Q: What surface of the target does this binder cover?

A: The target is a bacterial thioesterase. The binder covers an exposed strand, whose backbone is available for hydrogen bonding, and the side of a neighbouring helix.

Q: Here is the target sequence: MNLRIKYGKDYNMKLNSLKRTDFNFWTKINTRWRDMDALGHINHTTYLSYMESARVDLYMDLGYSGIRKEMDESTILASMEVSYLKQASHPSTLDVGHRISRVGKKSFDTLAGIFFHGKDQMICSAIFHLVSFNYGTNQTILVPDIIRKNCIPFNDYYATNYKDMMQKDST

And here is the starting minibinder, 68 residues long: MRRPFRPQVLLVRLENFEEGGARMVRIRVRREDGSTATAEAPAEDFAEVFNRLARGDYEDFPWPLRLD

In silico complex, binder last:
């Protein structure tokens, strides 16, 4: 039995196995009291906000400015998958790792992982499927060279399993 | 006395799409027990939809919801 074929499971297993060494850009984030829900844990969407902030930090570090509406060029989110492994509470210090893991003609992927600061313990991980877009022309555009040059391809295994999972979702 | 238990969320998939010119999101949550929940909502509601799906908060759910 090949667990890699099950919808979502192989993808989730791969995301769950990411390590700090799989990421090449880091943002440190201190939680805030208002990041928690009434049950005393950081909201599930708040982890996405941390990852988005860290992705913006990566873009700024690269010199890419396509993240604001006042710029015609932008990146838009087509889809994402996020895997949750552990919960965190305020106060916590978190390390958010990023990697540009795939670049196509007009799209690219980023991997992200959130860890407790100074520890190998991962809280959650995600892959973001992004499209290069120009709001002035309202069209998709080629991935900018600054993004393309900074891609560190991640294992072709992900690409194969992602395609298989999308084919199962194609109705 | 005890809170309703739901298995922990394992995977969330979010897709952006357009329907009739409106920006929409489709969110699917899969849990440890293999169960799934899928909702479609306006993109501006994504945070509430996402968090409610992740918590398993389906009571009086105002958006189209599929439970499998």
């Amino acid at each position: 039995m090949n667990l890699r074929i099950k919808y979502g499971k192989d993808y989730n297993m791969k995301l769950n196995s990411l390590k700090r060494t799989d990421f090449n850009f880091w943002t440190k984030i201190n939680t805030r009291w208002r990041d928690m829900d009434a049950l005393g844990h950081i909201n599930h969407t708040t982890y996405l906000s941390y990852m988005e902030s860290a992705r913006v930090d990566l873009y700024m570090d690269l010199g890419y400015s396509g993240i604001r509406k006042e710029m015609d060029e932008s990146t838009i989110l087509a889809s994402m998958e996020v895997s949750y492994l552990k919960q965190a509470s305020h106060p916590s210090t978190l390390d958010v790792g990023h990697r540009i893991s795939r670049v196509g003609k007009k799209s690219f992927d980023t991997l992200a992982g959130i860890f407790f600061h100074g520890k190998d313990q991962m809280i959650c991980s995600a892959i973001f499927h992004l499209v290069s877009f120009n709001y002035g022309t309202n069209q998709t555009i080629l991935v900018p060279d600054i993004i393309r040059k900074n891609c560190i391809p991640f294992n072709d295994y992900y690409a194969t399993n992602y395609k298989d999972m999308m084919q199962k979702d194609s109705t | 006395m005890r809170r309703p238990f739901r298995p922990q969320v394992l995977l969330v998939r979010l897709e952006n799409f357009e329907e009739g010119g409106a920006r929409m999101v489709r969110i699917r949550v899969r849990r440890e027990d293999g169960s799934t929940a899928t909702a479609e909502a306006p993109a501006e509601d994504f945070a509430e939809v996402f968090n409610r799906l992740a918590r398993g908060d389906y009571e009086d759910f105002p958006w189209p919801l599929r439970l499998d």

How do they fit together?

A: All structures and outcomes here are computed predictions, untested by experiment. The binder's first strand pairs with the target's strand, with binder L10, V12, L14 and N16 making backbone hydrogen bonds to target Y84, V82, M80 and A78, respectively. On the binder's helix, F46, F50, N51 and A54 cover the target's helical patch of H44, T45 and L48. This is the initial working design, the one that is mutated and used for comparison until something improves on it.

Q: What does Q8T+L11D do?

A: Its predicted effect is neutral, so the working design stays. Binder loop position 8 only grazes target Q87 with either side chain. On the first strand, L11 rests against target G8, whereas the polar aspartate hydrogen-bonds to target N12 in a shifted pose. One contact seems to compensate for the other.

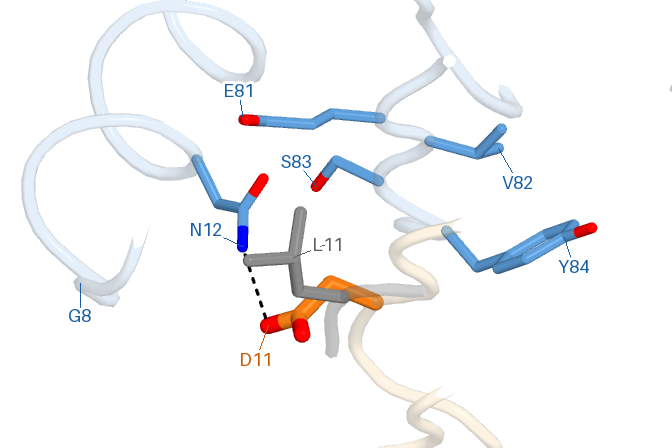
L11D near target G8, N12 and S83, with the old side chain gray, the new one orange and target residues blue. Only one of the repeated predictions is pictured each time, with dashes for its possible hydrogen bonds; the discussion ignores those that don't recur across predictions.

Q: And V12F+R28V?

A: The predicted effect is negative. Binder F12 keeps valine's backbone bond to target V82 and its contact with target Y84. On the binder's second strand, V28 sits against target Y7, which arginine only brushed. The pose shifts, perhaps to accommodate the bulky ring, but either mutation could be responsible.

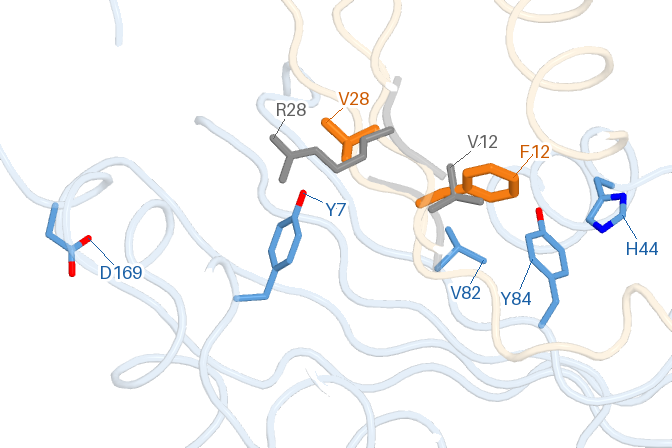
V12F+R28V with target Y7, V82 and Y84.

Q: How does L11H+R13Q fare?

A: It comes out neutral in the prediction. On the binder's first strand, R13 forms a salt bridge with target E81 and a hydrogen bond to target Y7. Glutamine loses both but still touches E81, while binder H11 leaves target G8 to hydrogen-bond with E81. The salt bridge therefore looks replaceable.

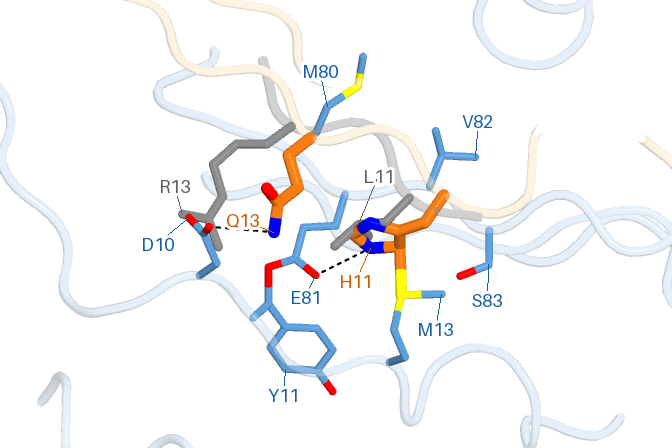
L11H+R13Q beside target M80, E81 and S83.

Q: What about F50H+N51R, on the binder's helix?

A: The predicted effect is strongly negative. In the working design, F50 nestles among target H44, T45, L48 and Y84, and binder N51 hydrogen-bonds to target T45. The mutant cannot be placed reliably, so its contacts are unknown. Histidine is plausibly too polar for that patch, and arginine too long to reproduce asparagine's bonds.

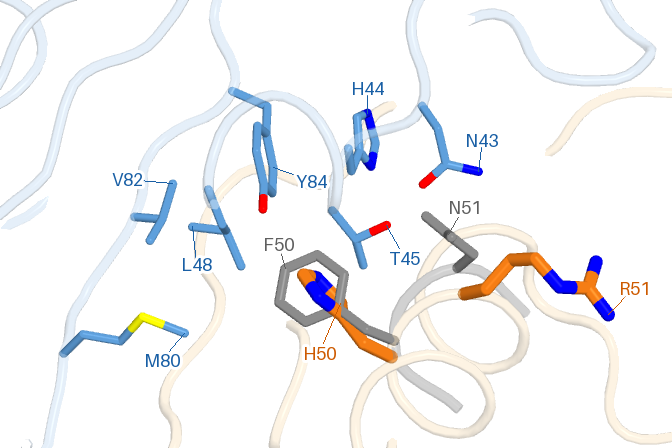
F50H+N51R with target H44, T45, L48 and Y84.

Q: What happens with V9L+R30M?

A: The predicted effect is negligible. Leucine in the binder's loop touches target H44 and Y84 just as valine does, so either hydrophobic side chain seems to serve. On the second strand, methionine gives up R30's contact with target K9, which suggests that contact matters little.

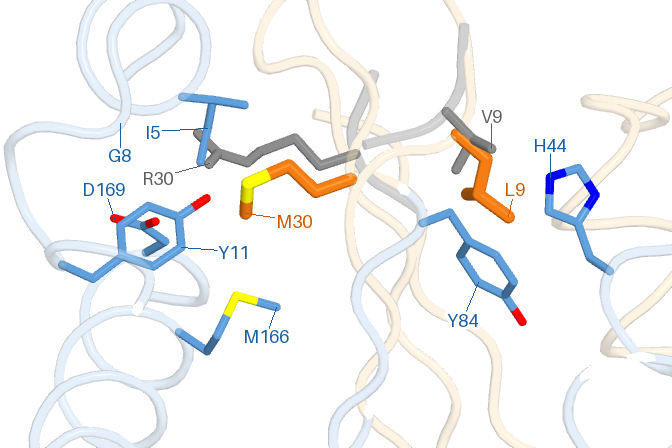
V9L+R30M with target residues including H44 and Y84.

Q: And L14F+R31Y?

A: This pair has a negative predicted effect. Binder F14 retains leucine's backbone bond and packing with target M80, and also reaches target L48 as the pose shifts. Binder position 31, on the second strand, makes no lasting contact before or after. The contacts do not explain the decline.

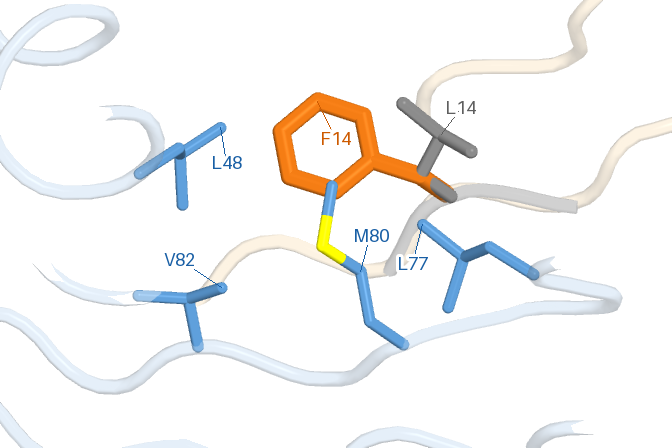
L14F among target L48, L77, M80 and V82.

Q: What if the pairing is R13E+L14F?

A: Then the predicted effect is neutral, although the strand rearranges. Binder E13 lies against target S79 instead of E81, possibly because like charges repel. Binder F14 now bonds to the backbone of target A78 rather than M80, and binder L10 and V12 lose their backbone pairing. New contacts from binder F5 to target L85, K86 and Q87 may offset that loss.

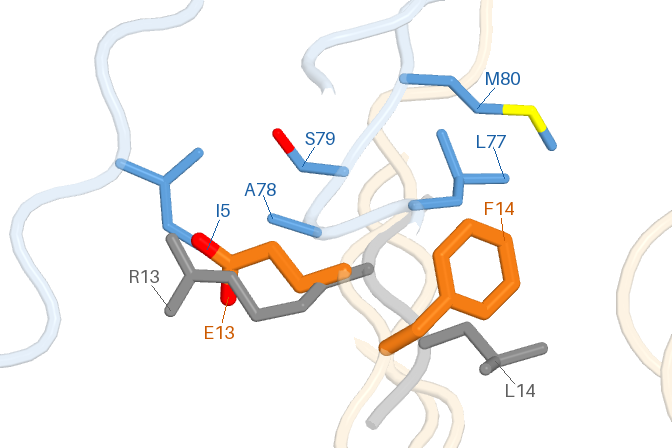
R13E+L14F near target A78, S79 and M80, with the old binder laid onto the new pose.

Q: How about L10K+R28Y?

A: Here the predicted effect is negative. The binder adopts a different pose, in which position 10 loses its hydrogen bonds to target S83 and Y84 and merely skims target T21. Binder Y28 lacks even arginine's faint contacts. Those lost bonds use backbone atoms that lysine also has, so the lysine cannot simply be blamed.

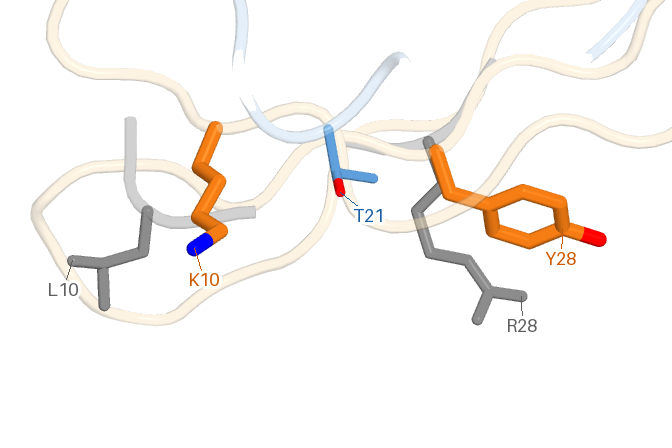
L10K+R28Y and target T21, with the old binder superposed on the new pose.

Q: What comes of V12L+R13Y?

A: A large negative predicted effect, with no dependable pose. Binder V12 normally fits against target Y84, and binder R13 engages target Y7 and E81. Since other designs tolerate losing that arginine, suspicion falls on replacing the compact, strand-favoring valine, though tyrosine's bulk could also contribute.

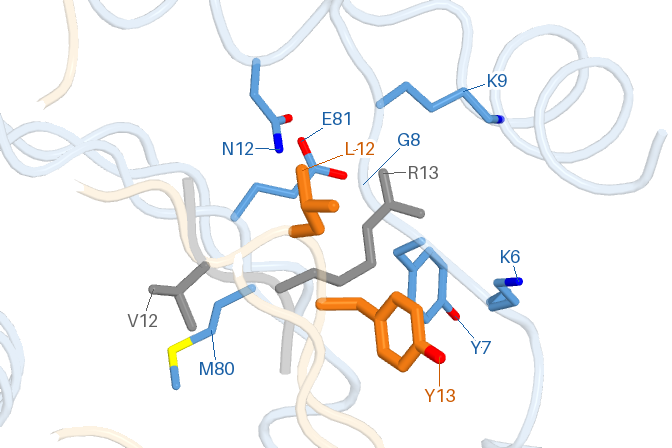
V12L+R13Y with target Y7, M80 and E81.

Q: And R13A+L14A?

A: The predicted effect is sharply negative, and the binder's placement becomes uncertain. Alanine is too short to reproduce either R13's salt bridge to target E81 or L14's hydrophobic contact with target M80. It also favors strands less, so adjacent alanines may undermine the pairing itself.

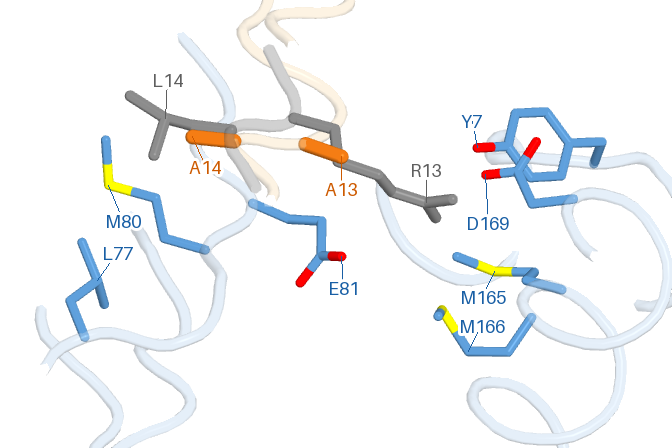
R13A+L14A laid onto the earlier pose, near target Y7, M80 and E81.

Q: What does G21P+F46W give?

A: A positive predicted effect, and this becomes the working design. On the binder's helix, W46 covers target T45 and L48 as phenylalanine did, while loop position 21 has no stable target contact as either residue. The larger ring may bury more surface, or proline may stiffen the loop, but their shares cannot be separated.

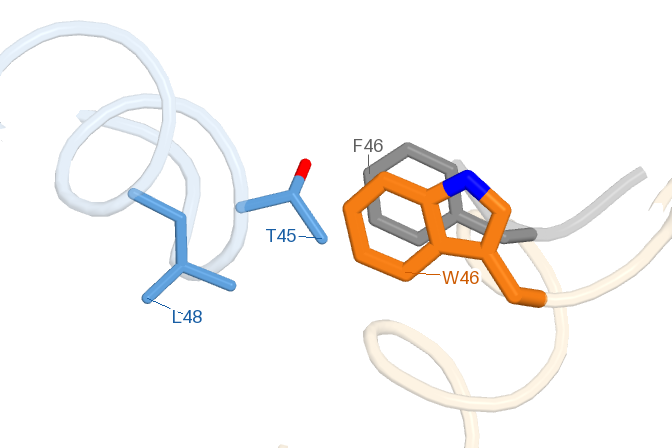
F46W beside target T45 and L48.

Q: From there, what about F50M+A54R?

A: Its predicted effect is heavily negative, and no pose is trustworthy. Methionine removes the binder's aromatic ring from target H44, T45, L48 and Y84, while arginine puts a long, charged chain where alanine meets H44. Both designs replacing F50 fare badly, which suggests the ring matters, though each carries another mutation.

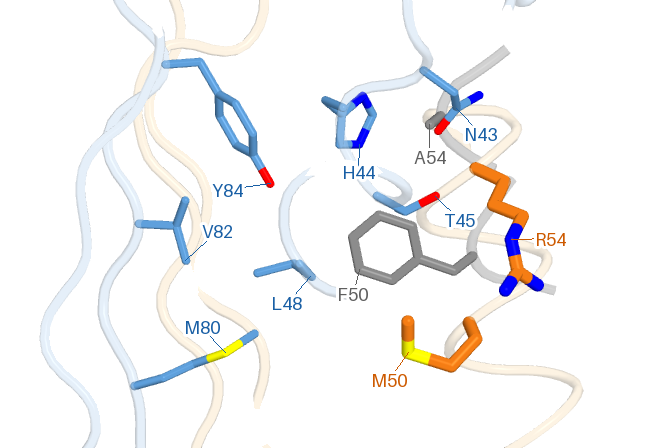
F50M+A54R with target H44, T45, L48 and Y84.

Q: And L11T+A54V?

A: The predicted effect is positive, so both mutations join the working design. Binder L11 only brushes the target by this stage, whereas threonine, which suits strands, settles against target S83. Binder V54 keeps alanine's contact with target H44 and offers more nonpolar surface. Either could help. As the pose shifts, binder V9 and V12 gain packing with target H44 and V82, respectively, while binder R13 loses it with target E81, and binder W46 with target T45 and L48.

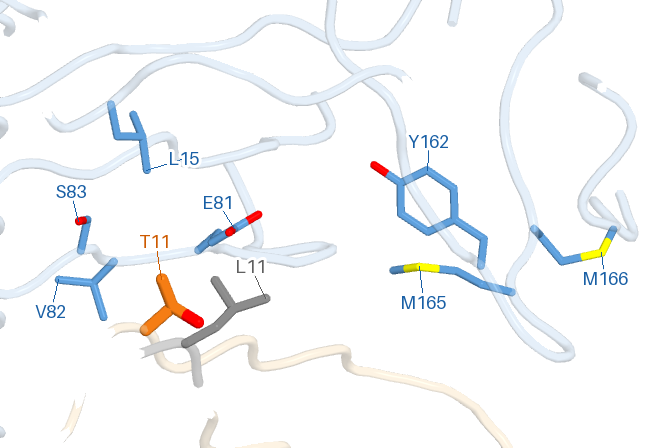
L11T near target E81, V82 and S83.

Q: How does L10K+F17L turn out?

A: Positive in predicted effect, and the pair is carried forward. Binder K10 keeps the backbone bond to target Y84, so lysine is compatible with pairing in this setting. Binder loop position 17 has no persistent target contact either way. The gain may come from a shift that brings binder P21 against target F133 and Y135 and binder N16 against target A78, although binder E15 loosens from target S79.

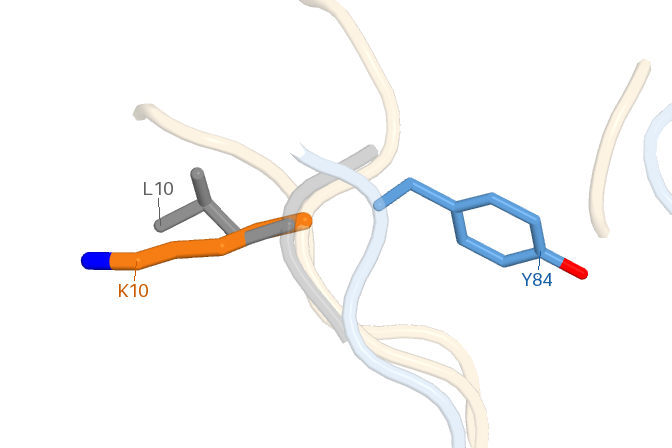
L10K beside target Y84.

Q: What about V12Q+P21L?

A: The prediction shows a strongly negative effect. In the working design, V12 pairs with target V82 and leans on target Y84, while P21 rests against target I76, F133 and Y135. The mutant sits differently, with neither new residue holding a contact. Polar glutamine may suit the strand site poorly, and leucine may fail to preserve the loop's shape.

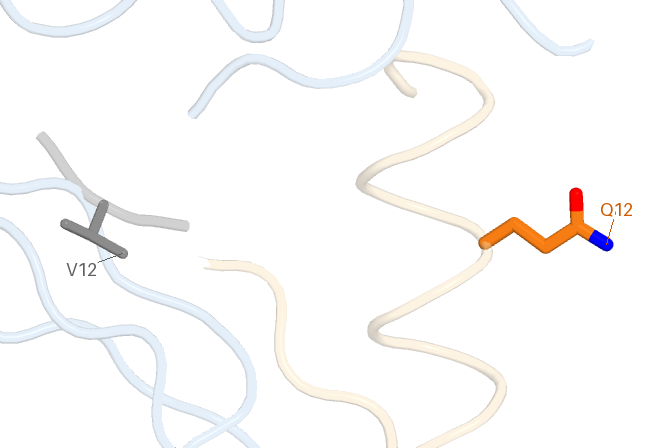
V12Q, with the old binder laid onto the new pose.

Q: And G20M+P21H?

A: That also has a large negative predicted effect. Binder G20's light touch on target I76 and F133 disappears, as does P21's packing with those residues and target Y135. Glycine permits unusual backbone angles and proline restricts them, so together they may shape a turn that presents proline's ring to this hydrophobic patch.

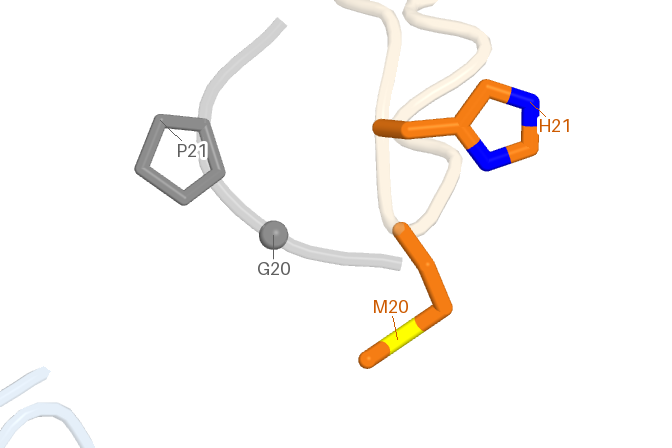
G20M+P21H, with the old binder superposed on the new pose.

Q: What does L14I+E15G do?

A: Its predicted effect is negative. Binder I14 preserves the backbone bond and packing with target M80, and position 15 remains only loosely in touch with target A78 and S79. The contacts offer no clear reason, though glycine's flexibility could weaken the strand.

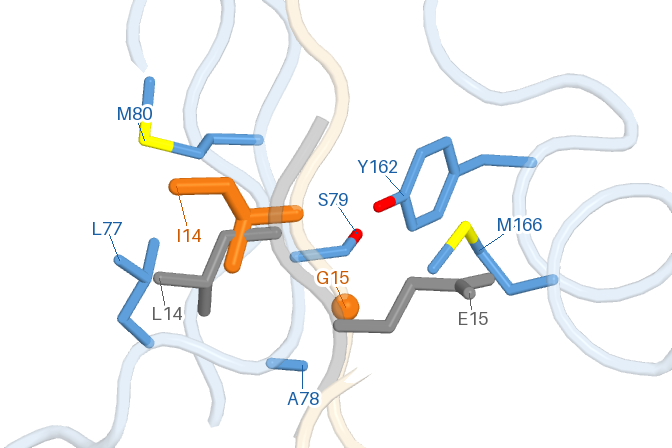
L14I+E15G along target A78, S79 and M80.

Q: Which design is best overall?

A: The one carrying L10K+L11T+F17L+G21P+F46W+A54V, which is predicted to be far better than the start and has a confidently modelled interface. Its sequence is: MRRPFRPQVKTVRLENLEEGPARMVRIRVRREDGSTATAEAPAEDWAEVFNRLVRGDYEDFPWPLRLD

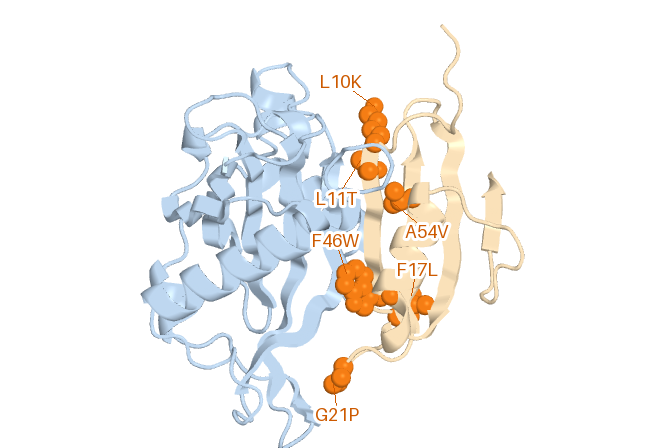
The whole final complex, with the target pale blue, the binder pale orange and side chains that differ from the start as orange spheres.

Q: So what does this target want from a binder?

A: The predictions favor a strand whose positions 10, 12, 14 and 16 pair with target Y84, V82, M80 and A78. In the best design, that strand has a small threonine at 11, a compact valine at 12, leucine at 14 and a hydrogen-bonding asparagine at 16, preceded by a hydrophobic residue at 9. Over target H44, T45 and L48, they favor a binder helix with aromatic rings at 46 and 50, asparagine at 51 and a small nonpolar residue at 54. The binder's G20 and P21 extend the interface to target I76, F133 and Y135.

Binder position 13 tolerates some variety, and extra contacts alone are no assurance of a gain. Since the mutations come in pairs, individual blame is tentative, but the predictions disfavor larger or polar residues at binder position 12, alanine or glycine in positions 13 to 15, arginine at 51 or 54, and replacing F50 or P21.